# Remodelling a nanobody against a SnoaL-like domain

The starting design was a 123-residue nanobody, modelled against a SnoaL-like domain-containing protein from Actinomycetes. All structures and binding outcomes were predicted from computer-generated interfaces, not measured. Residues are numbered sequentially along each chain.

Target sequence: MTQEELLAVANAYVECYNSDDLATMKTLMSEDVEVTHHNRGVHRIGRDIVFAGKEGAAAVIPDKHFRDRRRIVAFDDVVLIEHTWAATAKADMPGFAKAGESIELELCTVMTIQDGKIVKYDDYG

Starting nanobody: QVQLVESGGGLVQAGGSLRLSCTASGRTESIVAIAWFRQAPGKERDRVSAIYTSDDSTWYHDSVKGRFTISRDNAKNTVYLQMNSLKPEDTAVYYCAAIVLVKPDTPEFDSYWGQGTQVTVSS

Computed backbone of the complex, before any changes:
């Protein structure tokens, strides 16, 4: 894949994430996708498992979004994004947020993309 | 975990009403929200309504606002979906889901699902 093609997949994912378009977002991930949130110790394998979690997230943090992108870089089969993740909690999330609280995380998001699909999603922050 | 059992589905004529029930058991203290979803044949599963356990606040999809009401009976660990003024487009399998945090201190969720209950609205 060209750098332009890699960036297109990564940007489509962010657009779907921000618009809560789970159906289109699912088409951007491989069936066996591996997702890791390194600083939070979360690791998931499988598109069905990942999207069951995203359905739950849509209920509790429906306004979750990425904003304030500072950098996007494509190299080899990887796209790296430096950006802010933000949400407002609809429910208490013990140890993380109270209902009504605004949340921000400064993240580095790394997507491995093969055959037009995200096969590995790693974030740091 | 959490086990969920739905009931109350059935066949009803347009304009009719049904009440769905979702009874939770197991580690119910970790649930942050209970939500109803529906899936029509050949379509993606859609979120219909939710109730949040911290304050019993509610959310409704625009397509059901004013017709559907979600409520909770904590003594019975049961959530209800009252569906009024039903339309043929409400025909779907309805699922309840219990939403929990994967672990403290993270915005990651697990969902535990019931078996689904069929709602069929004839014209």
């Amino acid at each position: 894949m060209t750098q332009e093609e890699l960036l297109a997949v990564a940007n489509a994912y962010v657009e779907c994430y921000n618009s809560d378009d789970l159906a289109t977002m699912k088409t951007l991930m491989s069936e066996d996708v591996e997702v890791t949130h390194h600083n939070r110790g979360v690791h998931r394998i499988g598109r069905d498992i990942v999207f069951a979690g995203k359905e739950g997230a849509a209920a509790v943090i429906p306004d979750k979004h990425f904003r304030d992108r500072r950098r996007i870089v494509a190299f080899d089969d990887v796209v790296l994004i430096e950006h802010t993740w933000a949400a407002t909690a609809k429910a208490d999330m013990p140890g993380f947020a109270k209902a009504g609280e605004s949340i921000e995380l400064e993240l580095c998001t790394v997507m491995t993309i093969q055959d037009g699909k995200i096969v590995k999603y790693d974030d740091y922050g | 975990q959490v086990q969920l059992v739905e009931s109350g589905g059935g066949l009803v004529q347009a304009g009719g009403s049904l009440r769905l029930s979702c009874t939770a058991s197991g580690r119910t203290e970790s649930i942050v929200a209970i939500a109803w979803f529906r899936q029509a044949p050949g379509k993606e599963r859609d979120r219909v309504s939710a109730i949040y356990t911290s304050d019993d606040s509610t959310w409704y999809h625009d397509s059901v606002k004013g017709r559907f009401t979600i409520s909770r009976d904590n003594a019975k660990n049961t959530v209800y979906l009252q569906m009024n003024s039903l339309k043929p487009e409400d025909t779907a399998v309805y699922y309840c889901a219990a939403i929990v945090l994967v672990k403290p201190d993270t915005p990651e969720f697990d969902s535990y699902w019931g078996q689904g209950t069929q709602v069929t609205v004839s014209s």

CDR3 supplied most of the interface. Its Phe109 lay against target Gly56, Ala57, Val60, Ile61 and Met93, and its Pro107 against target Trp85 and Phe96, while its Glu108 and Asp110 formed salt bridges with target Arg44. In CDR2, Tyr52 hydrogen-bonded to the backbone of target Ala59. The framework also leaned on the target helix carrying Glu55.

Each variant was made from the best design so far, called the parent, and compared with it. Replacements always refer to the nanobody.

## Variant 1

The pair Tyr52→Trp and Glu108→Tyr was predicted to be strongly affinity-lowering. Trp52 still touched target Lys90 and Ala91 but lost the hydrogen bond to Ala59. Tyr108 stayed against target His37 and Val42, without the glutamate's hydrogen bond to His37 or salt bridge to Arg44. Added aromatic bulk apparently did not repay the lost polar contacts.

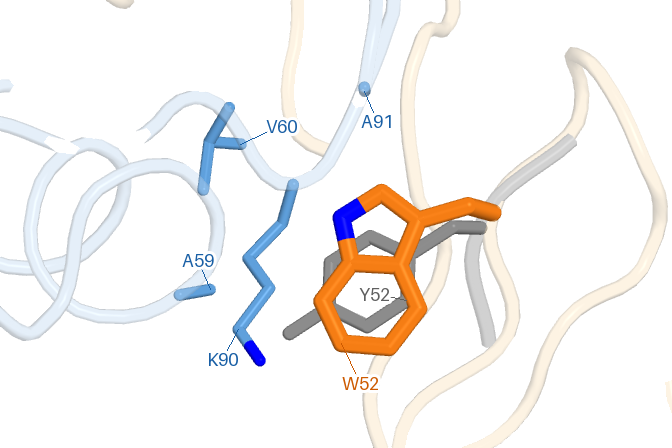
Tyr52→Trp beside target Ala59, Lys90 and Ala91, with the old side chain gray, the new one orange and target residues blue. These views use one predicted model apiece and draw its polar contacts as dashes; the discussion ignores those that don't recur across predictions.

## Variant 2

With Val32→Phe, Tyr52→Ser, Leu101→Gly and Thr106→Ile, the nanobody was expected to bind far less avidly than the parent. No reliable pose emerged. Shortening Tyr52 and Leu101 may have removed their packing against target Lys90, Ala91 and Met93, but the four effects could not be separated.

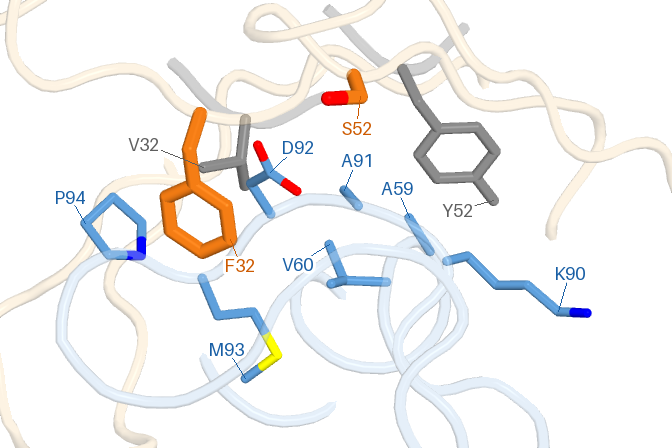
Tyr52→Ser and Val32→Phe, with target Ala59, Val60 and Lys90 through Pro94.

## Variant 3

When Ser54→Asp, Ile99→Thr, Leu101→Asn and Pro107→Glu were combined, predicted binding suffered greatly, and the nanobody could not be placed with confidence. Three nonpolar side chains that had met target Gly56, Met93, Trp85 and Phe96 became polar or charged, and so were probably costlier to bury. Asp54 may also have repelled target Asp92.

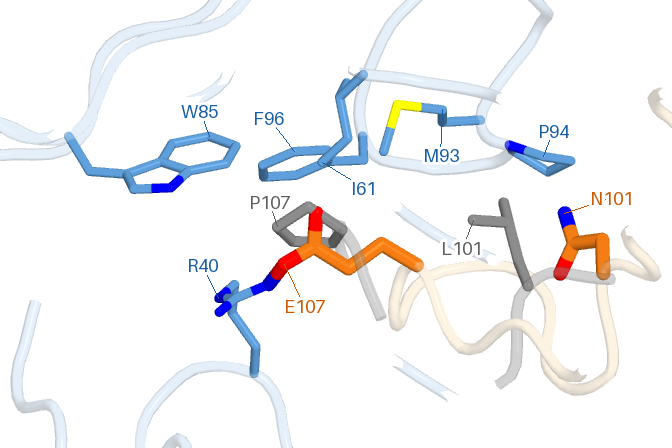
Pro107→Glu and Leu101→Asn, with target Trp85, Met93 and Phe96.

## Variant 4

In silico, Ala33→Phe with Tyr52→Arg lowered affinity sharply. The binding geometry was uncertain, so no new contacts could explain the loss. A phenyl ring may have crowded target Val60, which Ala33 had only grazed, and Arg52 may have brought like charge near target Lys90.

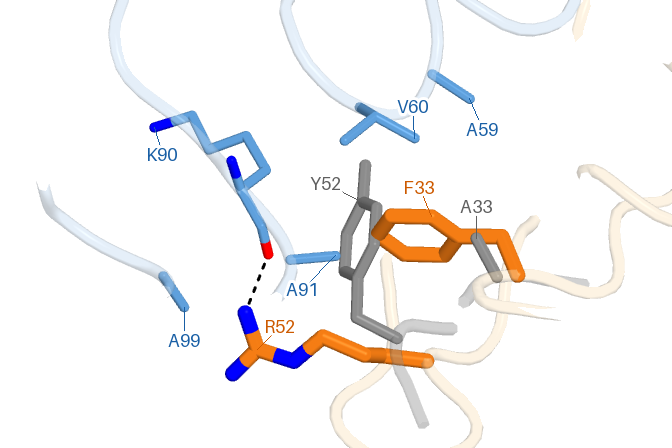
Tyr52→Arg and Ala33→Phe, with target Ala59, Val60, Lys90 and Ala91.

## Variant 5

Under Val32→Ile, the computed affinity moved upward. This CDR1 valine had only brushed target Val60, Ala91 and Asp92, whereas isoleucine, one carbon larger, settled against Val60. The hydrophobic contact seemingly outweighed the loss of two framework interactions, Phe37 with target Glu55 and Glu44 with target Lys26. The variant became the parent.

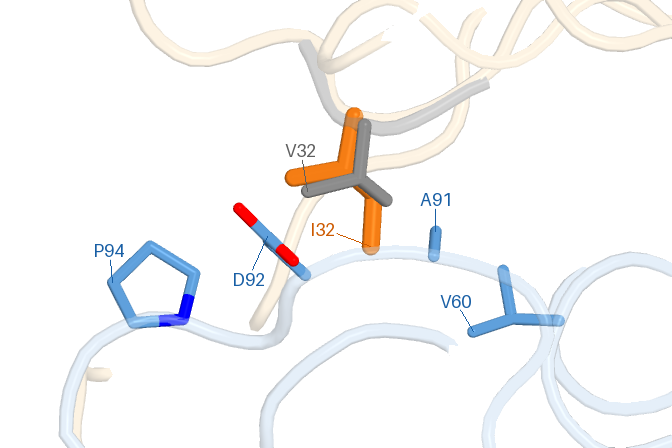
Val32→Ile beside target Val60, Ala91 and Asp92.

## Variant 6

Next to the parent, the variant with Ile32→Lys, Val102→Ala, Asp105→Trp and Phe109→Leu was predicted to bind far worse. Lys32 left target Val60 for Ala91, and Trp105 lost the backbone hydrogen bond to target Pro94. Leu109 kept target Ala57, Val60 and Met93 but gave up Gly53, Gly56, Ile61 and a backbone bond to Arg44. These losses probably mattered more than that of Val102, which had scarcely reached the target.

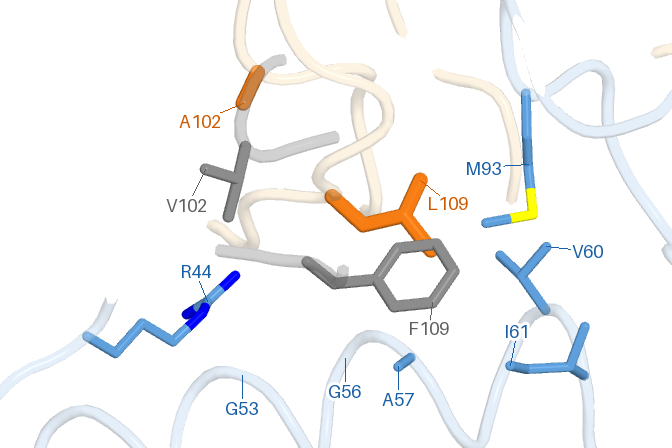
Phe109→Leu and Val102→Ala, with target Arg44, Ala57, Val60, Ile61 and Met93.

## Variant 7

The set Tyr52→Val, Asp105→Met, Pro107→Phe and Phe109→Asn was modelled as severely affinity-lowering. It gave no dependable pose. One plausible cause was the exchange of the Phe109 ring for a small amide, poorly suited to the nonpolar target patch of Val60, Ile61 and Met93.

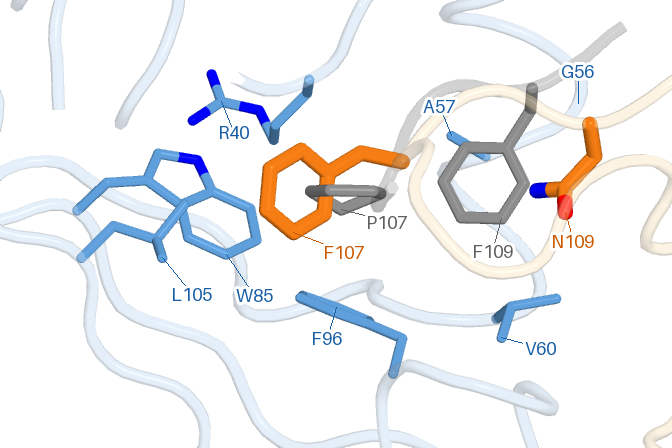
Pro107→Phe and Phe109→Asn, with target Ala57, Val60, Trp85 and Phe96.

## Variant 8

The nanobody carrying Ile32→Met and Asp105→Ser was expected to bind much less avidly than the parent. Local contacts did not explain this: Met32 still reached target Val60, and Ser105 kept the bond to target Pro94 while adding one to Gly95. Elsewhere, nanobody Glu108 switched its salt bridge from target Arg44 to Arg40, and nanobody Phe109 left target Gly56, suggesting a shift in CDR3.

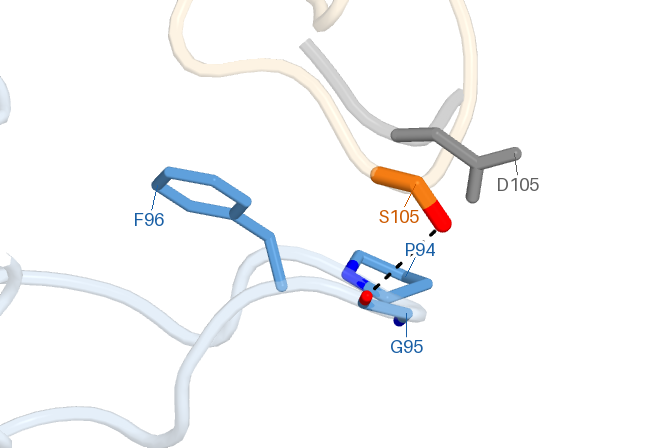
Asp105→Ser beside target Pro94, Gly95 and Phe96.

## Variant 9

As for Ile32→Ser with Pro107→Arg, predicted binding was essentially unaffected. Ser32 largely withdrew from target Val60. Arg107 lay against target His37, Trp85, Phe96 and Leu105 and formed a salt bridge with target Asp123, although it approached the like charge of target Arg40. A gain here may have offset a loss at position 32. The parent was retained.

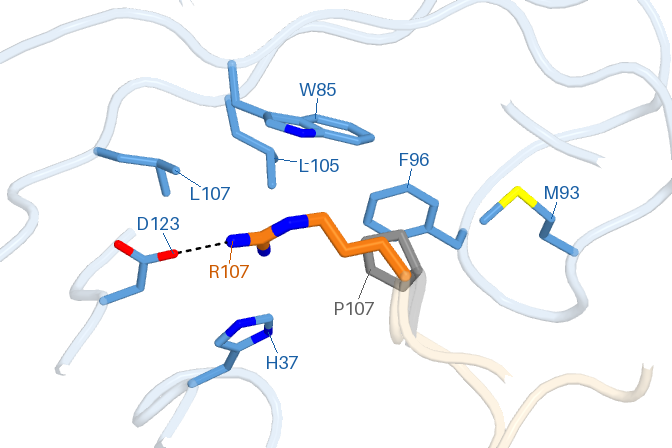
Pro107→Arg among target His37, Trp85, Phe96, Leu105 and Asp123.

## Variant 10

In silico, Tyr52→Phe, Ile99→Pro, Pro107→Phe and Ser111→Ile together left affinity about the same. All four broadened their packing, with Phe107 adding target Arg40, Ile103 and Leu105. However, removing the hydroxyls at positions 52 and 111 cost hydrogen bonds to target Ala59 and Ala52, and nanobody Leu101 left target Met93. Gains and losses apparently balanced, and the parent stayed.

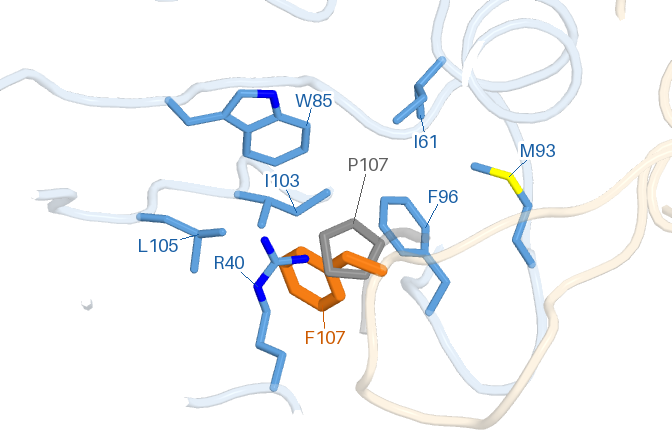
Pro107→Phe among target Arg40, Trp85, Phe96, Ile103 and Leu105.

## Variant 11

Under Tyr52→His and Asp105→Gly, the predicted affinity rose. His52 preserved the hydrogen bond to target Ala59 and the contacts with Lys90 and Ala91. Gly105 kept the bond to target Pro94, which required only backbone atoms. No new contact explained the gain, though glycine may have eased the loop's conformation. Both replacements were carried forward.

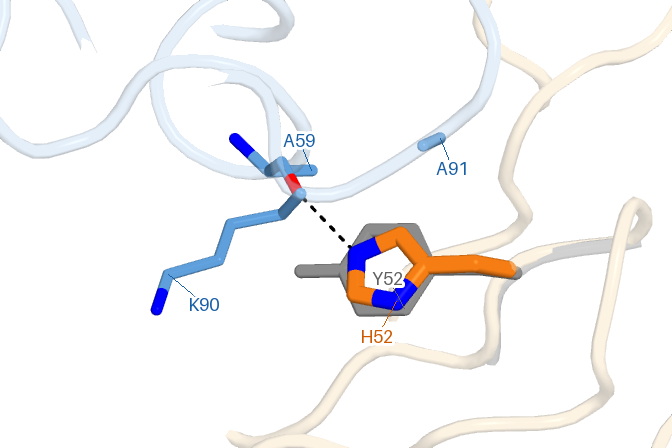
Tyr52→His beside target Ala59, Lys90 and Ala91.

## Variant 12

Compared with that parent, the variant with Glu29→Asp, Ala33→Thr, Ile34→Val and Ser111→Leu was predicted to bind better. Leu111 traded serine's hydrogen bond to target Ala52 for packing against Gly53, Glu55 and Gly56. Glycines leave a helix face open to a larger side chain, which may have compensated for that bond and another lost between nanobody His52 and target Ala59. The three CDR1 residues made little or no contact but could have helped indirectly. All four replacements entered the parent.

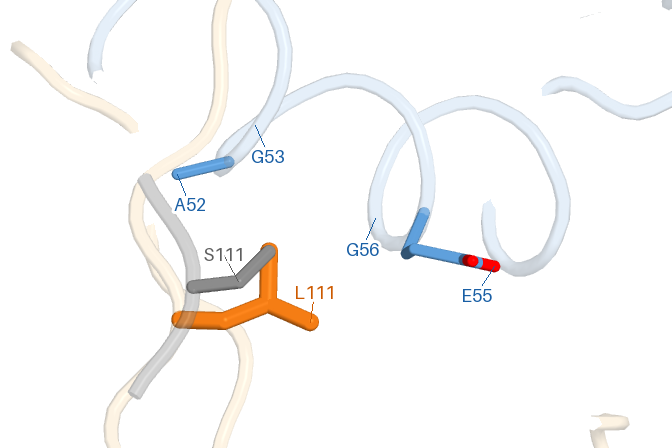
Ser111→Leu beside target Ala52, Gly53, Glu55 and Gly56.

## Variant 13

The combination of Ile32→Thr, Pro107→Gly, Glu108→Leu and Phe109→Gln was computed to be strongly affinity-lowering. No trustworthy complex was obtained. The changes probably reduced hydrophobic cover over target Val60, Trp85, Met93 and Phe96, and leucine could not reproduce the glutamate's hydrogen bond to target His37.

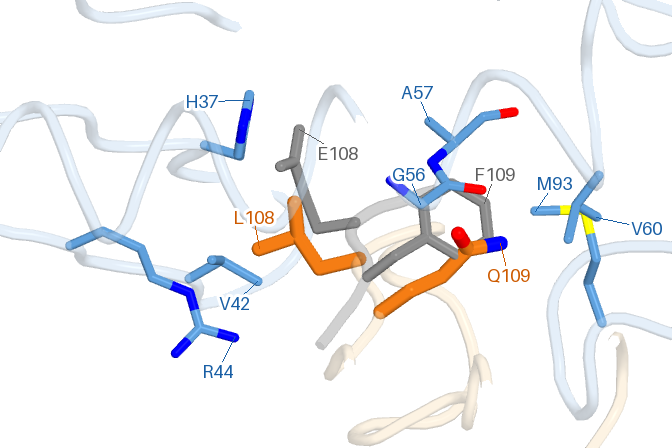
Phe109→Gln and Glu108→Leu, with target His37, Val42, Val60 and Met93.

## Variant 14

With Ile32→Glu alone, the nanobody was expected to bind far less avidly than the parent. Glu32 lost target Val60 and merely skimmed Ala91, Asp92 and Pro94. A carboxylate likely suited neither the nonpolar valine nor the nearby aspartate. Nanobody Phe37 and Leu111 also lost contact with target Glu55 and Gly53, respectively.

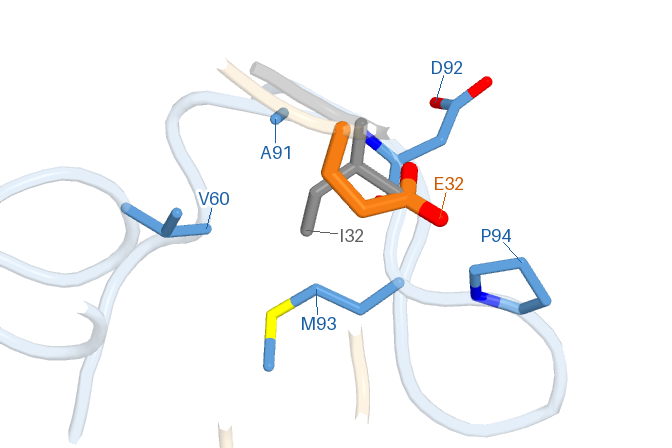
Ile32→Glu beside target Val60, Ala91, Asp92 and Pro94.

## Variant 15

In the case of Ser54→Thr and Gly105→Arg, modelled binding suffered. The contacts offered no clear reason, since Thr54 still met target Asp92, and Arg105 kept the bond to target Pro94 while also touching Gly95. Losing glycine's flexibility was one possibility.

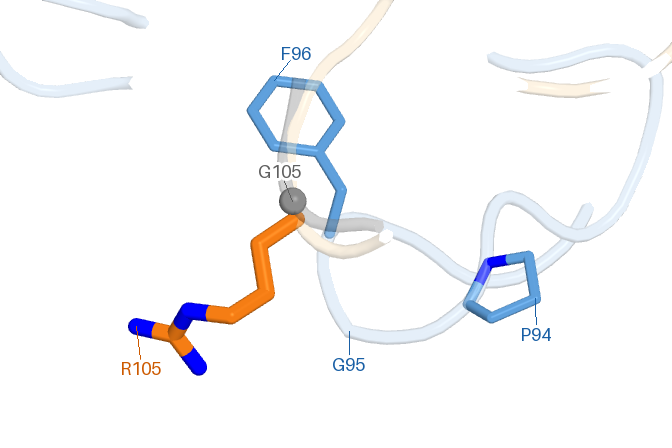
Gly105→Arg beside target Pro94, Gly95 and Phe96.

## Variant 16

In silico, Ser54→Arg, Thr106→Asn, Pro107→Lys and Leu111→Gly reduced affinity greatly, leaving the pose unresolved. Gly111 had no side chain to cover the target helix, and the changes at 106 and 107 may have disturbed packing against target Arg40, Val42, Trp85 and Phe96. The parent was kept.

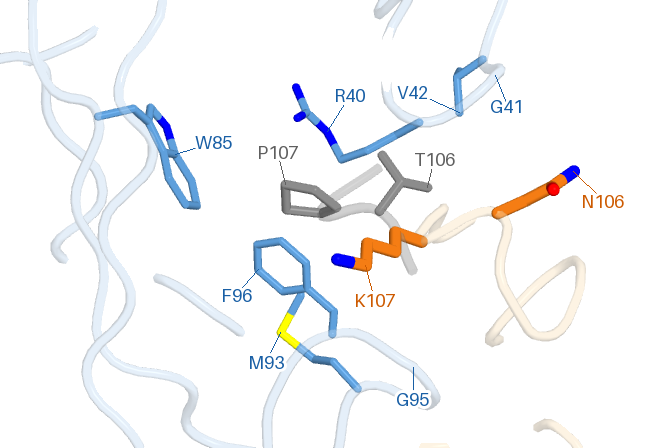
Pro107→Lys and Thr106→Asn laid onto the parent's pose, with target Arg40, Val42, Trp85 and Phe96.

## The final design and the target's preferences

Variant 12 was the best overall and was predicted to bind far better than the start, with a confidently modelled interface. It carried Glu29→Asp, Val32→Ile, Ala33→Thr, Ile34→Val, Tyr52→His, Asp105→Gly and Ser111→Leu.

Final nanobody: QVQLVESGGGLVQAGGSLRLSCTASGRTDSIITVAWFRQAPGKERDRVSAIHTSDDSTWYHDSVKGRFTISRDNAKNTVYLQMNSLKPEDTAVYYCAAIVLVKPGTPEFDLYWGQGTQVTVSS

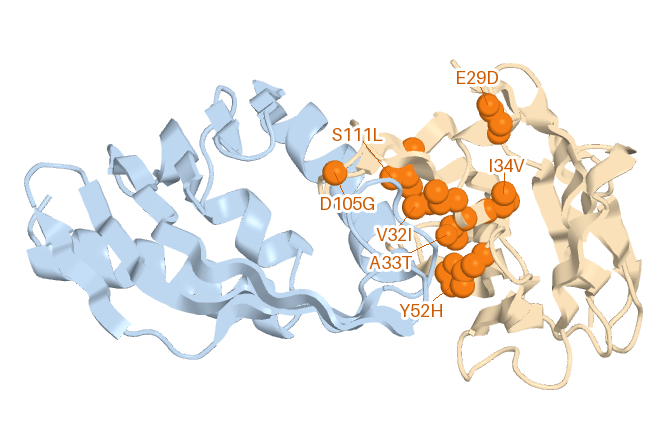
The final complex, with the target pale blue, the nanobody pale orange and side chains that differ from the start as orange spheres.

The predictions favored hydrophobic cover for the target helix: Ile32 on target Val60, Phe109 across target Val60, Ile61 and Met93, and Leu111 over target Gly53 and Gly56. Only the benefit of Ile32 was isolated, although every variant lacking Phe109 fared far worse. Position 107, facing target Trp85 and Phe96, remained proline, but arginine and phenylalanine were each tolerated in one combination.

Around this core, the predictions favored a modest ring such as histidine at 52, glycine at 105 for the backbone bond to target Pro94, and the acidic Glu108 and Asp110 opposite target His37 and Arg44. They argued against charge at 32, smaller or polar side chains at 109, and replacing several nonpolar CDR3 contacts with polar ones at once.